Recognition of an N-acetyltransferase domain by a helical minibinder

The binder covers a surface of an N-acetyltransferase domain-containing protein in which a partly hydrophobic sheet is bordered by charged loops and a helix.

Target sequence: MHKLHFKKFEATDFSPYFQLVSNERVMAQITERAIPLEEAQNDYEKLLRRNEKHKLFGSYKVYDSATNEFIGLGHVTVNEDNVKEAEIGYMILPEHWGKRYGSYIARELIEIAKQTDVNVLKAIIDPNNIPSRKILLNAGFTSDIVCEIDGLPGEILSIYI

Starting binder, 74 residues: MSAEERKEEAKRLMEEVRRRWRKSPFFKPGSDSPLTDALLYRVLRRALKRAGLEDILDDREFYEAFSRMLEEDR

On the target, Ile124, Ile149 and Leu152 offer a nonpolar patch near the acidic Asp150. A loop presents Ile30, Glu32 and Arg33, and the adjoining helix carries Glu39, Lys46 and Arg50. All structures and binding effects described here come from computation, not measurement. Each design makes replacements in the binder and is compared with the template, the best design up to that point.

1. I would call proline 34 to aspartate, arginine 42 to glutamate and arginine 50 to phenylalanine, taken together, a large loss for predicted binding. No reliable bound arrangement emerges. In the template, binder Pro34 rests against target Arg50, and binder Arg42 forms a salt bridge with target Glu32. Reversing that charge plausibly causes repulsion, but the replacements cannot be judged separately.

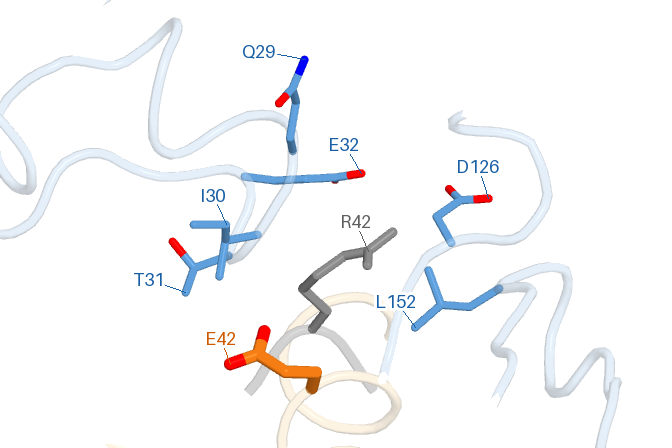
Arginine 42 to glutamate near target Glu32, Asp126 and Leu152, with the old side chain gray, the new one orange and target residues blue. These views use one predicted model apiece and draw its polar contacts as dashes; the discussion ignores those that don't recur across predictions.

2. The design with proline 29 to phenylalanine, glycine 30 to serine and threonine 36 to glycine is predicted to perform on par with the template. Binder Phe29 reaches target Glu85, Lys122 and Ile124, while Ser30 gives up the glycine's backbone hydrogen bonds to target Glu80 and Asp81. Position 36 remains marginal. Gain and loss may cancel.

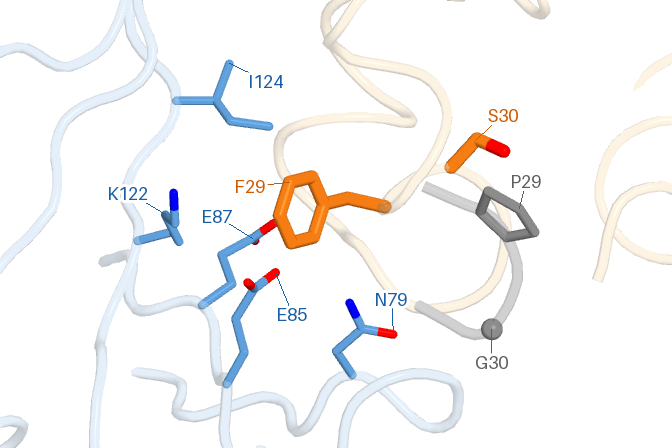
Proline 29 to phenylalanine and glycine 30 to serine near target Glu85, Lys122 and Ile124, with the old binder laid onto the new pose.

3. With arginine 20 to glutamine, alanine 38 to proline and valine 43 to isoleucine, expected binding is about as tight as the template's. The binder shifts and loses its position 20 salt bridge to target Asp150. Its Pro38 still meets target Ile30, and its Ile43 still meets target Ile149 and Leu152, so the retained nonpolar contacts may suffice.

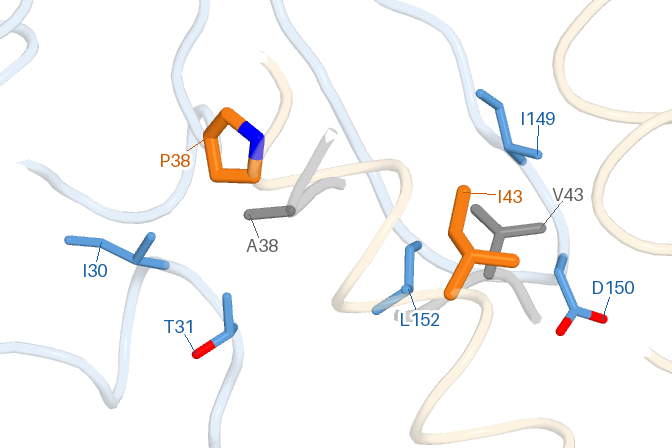
Valine 43 to isoleucine and alanine 38 to proline beside target Ile30, Ile149 and Leu152.

4. I would call tyrosine 63 to arginine neutral for predicted binding. The tyrosine lies against target Glu39 and hydrogen-bonds to it, whereas the arginine finds no lasting partner despite its complementary charge. This contact appears dispensable here.

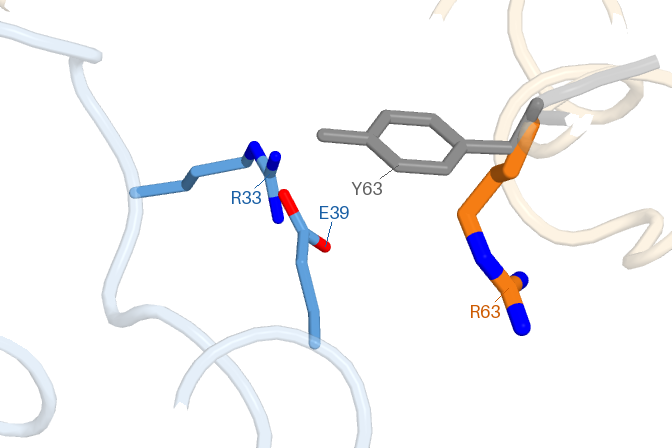
Tyrosine 63 to arginine near target Arg33 and Glu39.

5. The arginine 45 to proline design is predicted to perform far worse than the template. The salt bridge and backbone hydrogen bond to target Glu32 disappear, and binder Tyr41 loses its hold on target Arg33. Proline cannot donate a helical hydrogen bond, so distortion of the binder's second helix may matter more than the missing charge.

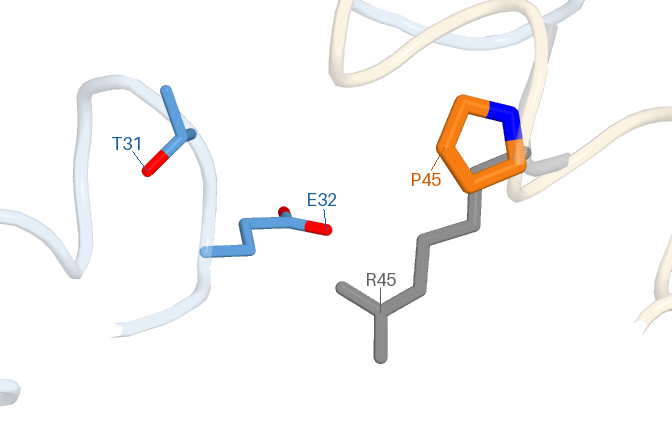
Arginine 45 to proline beside target Thr31 and Glu32.

6. With leucine 39 to glutamine, expected binding is looser than the template's. The leucine only grazes target Leu152, and the glutamine brushes Leu152, Pro153 and Gly154 without forming a hydrogen bond. An unpartnered amide probably suits this nonpolar patch poorly.

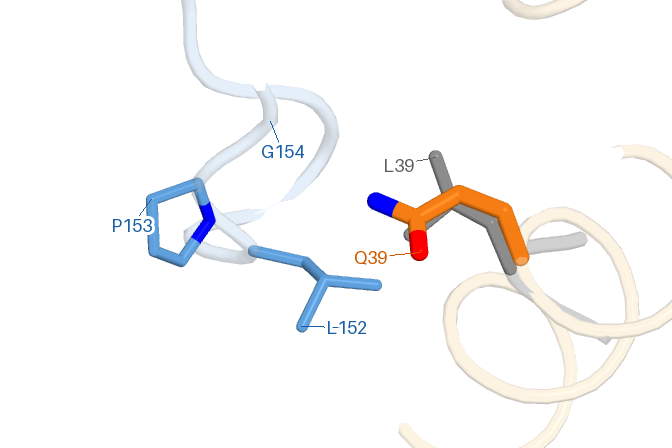
Leucine 39 to glutamine near target Leu152, Pro153 and Gly154.

7. I would call serine 24 to alanine, alanine 38 to proline and arginine 46 to tyrosine jointly a large loss for predicted binding. The complex cannot be placed with any certainty. In the template these positions skim target Ile149, meet Ile30 and lie against Leu152, respectively. Binder Pro38 is tolerated in design 3, which casts suspicion on the other replacements or on the combination.

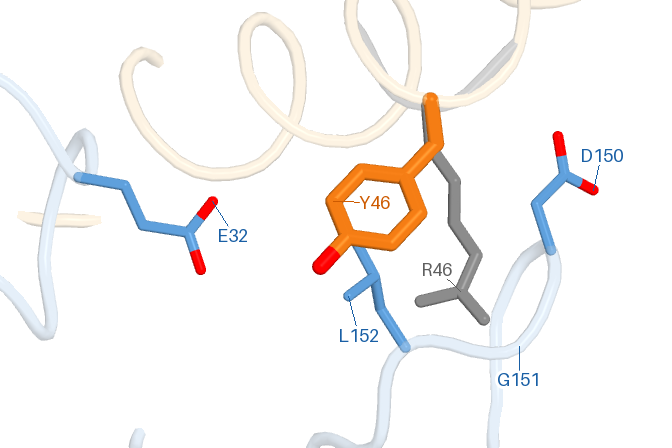
Arginine 46 to tyrosine near target Glu32, Asp150 and Leu152, with the variant laid onto the earlier design's pose.

8. The aspartate 32 to proline design is predicted to perform worse than the template. The proline keeps contact with target Arg50 and adds Thr77, but cannot reproduce the aspartate's salt bridge to that arginine. Charge pairing seems to be worth more here than the added surface.

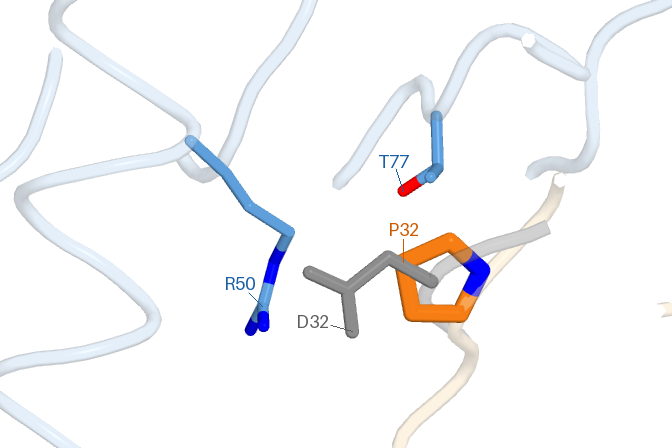
Aspartate 32 to proline beside target Arg50 and Thr77.

9. With leucine 35 to phenylalanine, expected binding is tighter than the template's. The leucine touches target Ile30 and His75, while the ring is modelled against target Ile124, Ile125 and Asp126. A larger hydrophobic side chain probably fills the space over the sheet more completely. This design becomes the template.

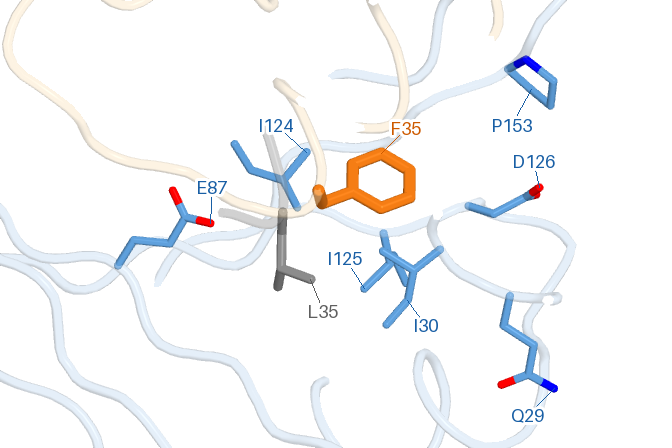
Leucine 35 to phenylalanine among target Ile30, Ile124, Ile125 and Asp126.

10. I would call leucine 39 to phenylalanine a gain for predicted binding. In the current template the leucine meets target Ile149 and Leu152; the ring keeps these and extends over Pro153 and Gly154. Binder Thr36 also gains a hydrogen bond to target Glu87, although binder Glu71 parts from target Lys46. Set beside design 6, this suggests that the site rewards nonpolar area. The replacement is carried forward.

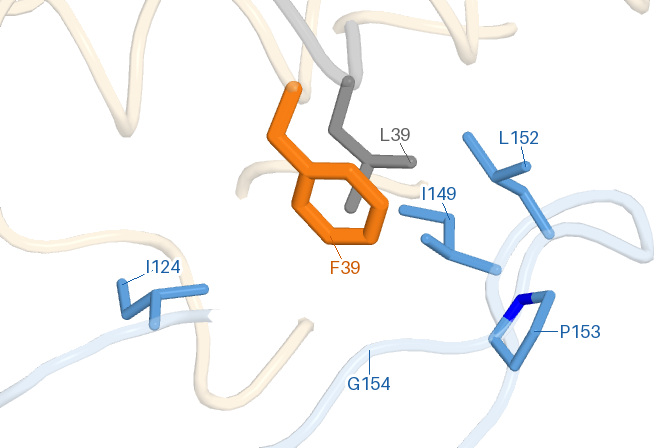
Leucine 39 to phenylalanine against target Ile149, Leu152, Pro153 and Gly154.

11. The lysine 49 to arginine design is predicted to perform on par with the template. The charge is conserved, and neither side chain engages the target persistently in this setting.

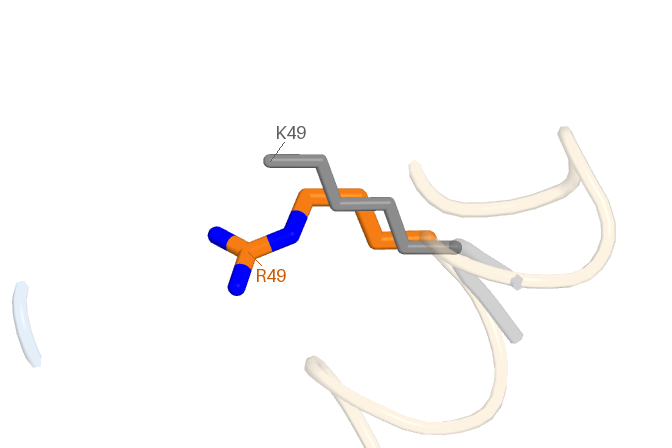
Lysine 49 to arginine, with no target residue close enough to be drawn.

12. With serine 31 to lysine, expected binding is about as tight as the template's. The serine only skims the target, while the lysine forms a salt bridge with target Glu87. Meanwhile binder Lys28 loses target Glu85, and binder Gly30 loses its hydrogen bond to target Asp81. The loop appears to trade one attachment for another.

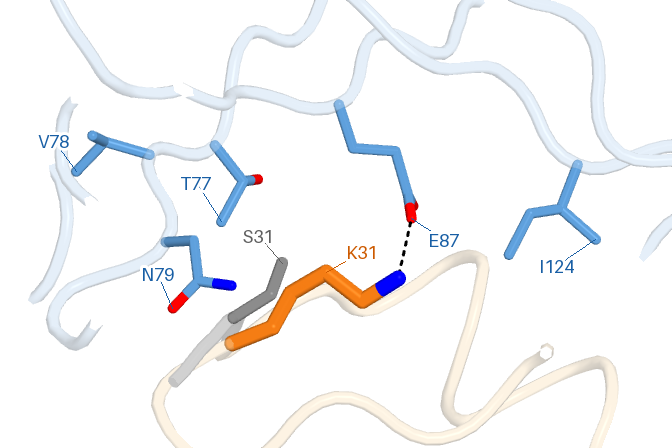
Serine 31 to lysine near target Thr77, Asn79 and Glu87.

13. I would call serine 67 to aspartate neutral for predicted binding. Where the serine has no regular partner, the aspartate hydrogen-bonds to target Asn42 and pairs with target Lys46, as binder Glu71 again does. These contacts do not explain the unchanged outcome, though polar groups must give up water to pair and often gain little.

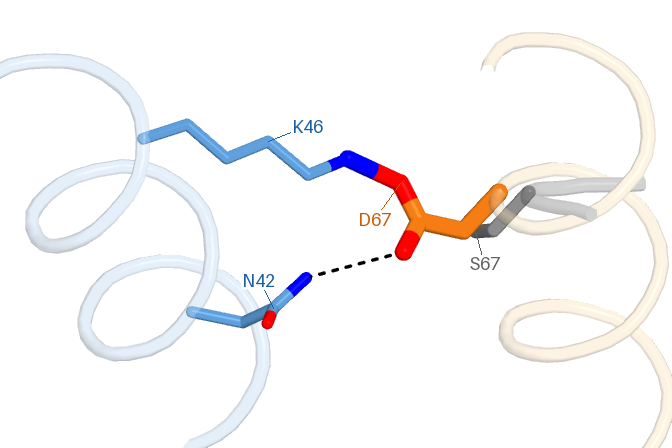
Serine 67 to aspartate beside target Asn42 and Lys46.

14. The design with arginine 20 to isoleucine, phenylalanine 35 to tyrosine and arginine 42 to glutamate is predicted to perform far worse than the template. Position 20 loses its salt bridge to target Asp150, and position 42 loses those to target Glu32 and Asp126. Binder Phe35, now modelled against target Ile30, His75, Gly89, Tyr90 and Met91, gives way to a tyrosine that hydrogen-bonds to the Tyr90 backbone but leaves His75 and Met91. Binder Glu42, shared with design 1, is the natural suspect among acidic neighbors, but it is never tested alone.

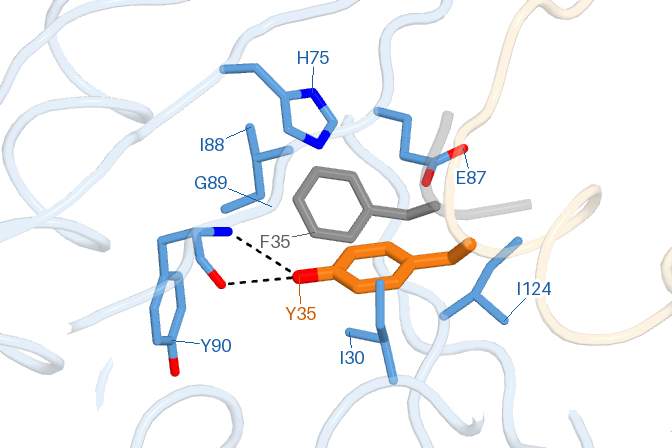
Phenylalanine 35 to tyrosine near target Ile30, His75, Gly89 and Tyr90.

15. With arginine 45 to valine, lysine 49 to arginine and serine 67 to aspartate, expected binding is tighter than the template's. Binder Arg45, by now only grazing target Thr31 and Glu32, yields to a valine that rests against target Arg33. Binder Arg49 takes up a salt bridge and backbone hydrogen bond with target Glu32, and binder Asp67 pairs with target Lys46. Since the latter two replacements are neutral alone, the gain probably depends on the valine or the combination; the shorter side chain may clear a path for Arg49. All three enter the template.

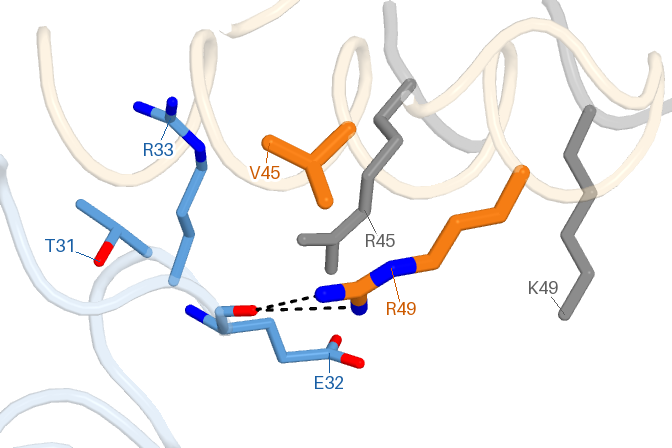
Arginine 45 to valine and lysine 49 to arginine beside target Thr31, Glu32 and Arg33.

16. I would call arginine 20 to phenylalanine neutral for predicted binding. The ring stays against target Asp150 without the salt bridge, and binder Arg50 pairs with that aspartate instead, possibly compensating.

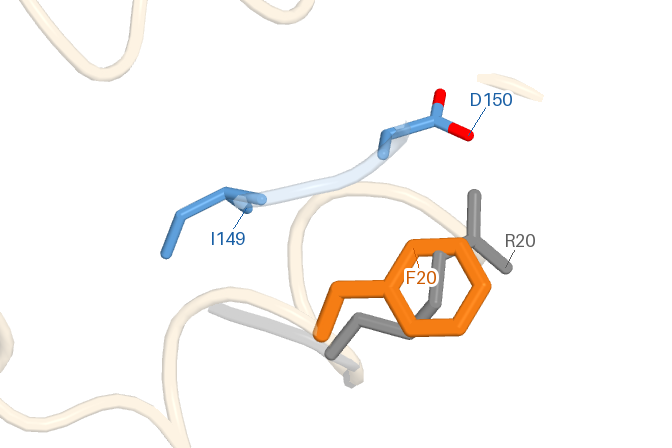
Arginine 20 to phenylalanine near target Ile149 and Asp150.

17. The tyrosine 41 to phenylalanine design is predicted to perform worse than the template. The ring remains against target Thr31 and Arg33, but the hydrogen bonds to target Arg33 and Glu39 vanish. Binder Leu57 and Asp58 also lose their polar links to target Arg33. The hydroxyl is the only group removed, and it appears to organize this network.

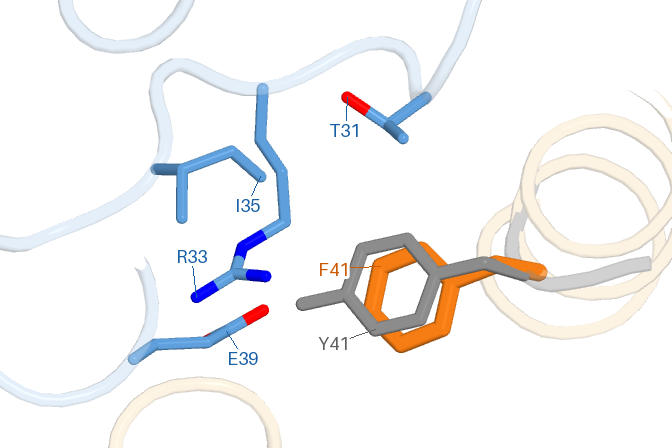
Tyrosine 41 to phenylalanine among target Thr31, Arg33 and Glu39.

18. With aspartate 32 to alanine, arginine 49 to glycine and tyrosine 63 to arginine, expected binding is looser than the template's. The salt bridges from position 32 to target Arg50 and from position 49 to target Glu32 are lost, as is the hydrogen bond from position 63 to target Asn42. Designs 4 and 8 point more toward the missing aspartate than the missing tyrosine, but they use an earlier template, and glycine may also weaken the helix.

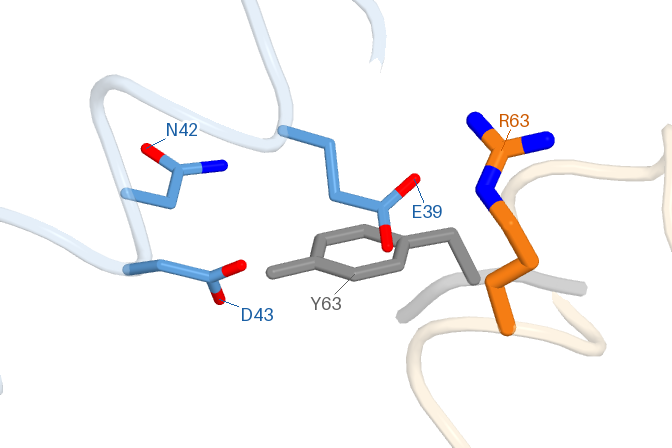
Tyrosine 63 to arginine near target Glu39, Asn42 and Asp43.

19. I would call arginine 20 to aspartate neutral for predicted binding. The new side chain touches target Ile149 and Asp150, putting like charges close together where there was a salt bridge. The contacts do not explain the tolerance, but it agrees with designs 3 and 16 in suggesting that this bridge contributes little.

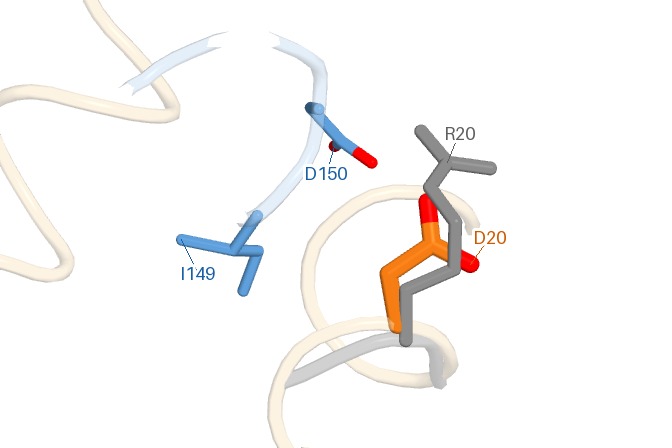
Arginine 20 to aspartate near target Ile149 and Asp150.

The best design overall is design 15, predicted to bind far better than the starting binder. It carries Phe35, Phe39, Val45, Arg49 and Asp67.

Final binder: MSAEERKEEAKRLMEEVRRRWRKSPFFKPGSDSPFTDAFLYRVLVRALRRAGLEDILDDREFYEAFDRMLEEDR

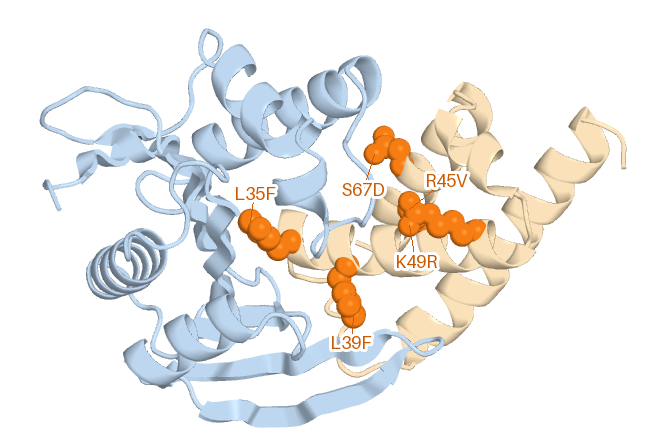
The final complex, with the target pale blue, the binder pale orange and side chains that differ from the start as orange spheres.

The predictions favor a hydrophobic center with large aromatic side chains. Phenylalanine at binder position 35 lies over the sheet, finally against target Leu73, His75 and Gly89 to Met91, although its placement varies between models. Phenylalanine at 39 covers target Ile149, Leu152 and Gly154. Binder Trp21 and Phe26, never replaced, also meet the patch around target Ile149.

Around this center, the predictions favor binder Asp32 opposite target Arg50, the Tyr41 hydroxyl by target Arg33 and Glu39, and probably Arg42 by target Glu32 and Asp126. Binder Val45, Arg49 and Asp67 are favored as a set. Positions 20, 31 and 63 accept other side chains, and an added salt bridge need not improve predicted binding. The models argue against proline at 32 or 45, a polar amide at 39, removal of the hydroxyl at 41 and, less certainly, an acid at 42.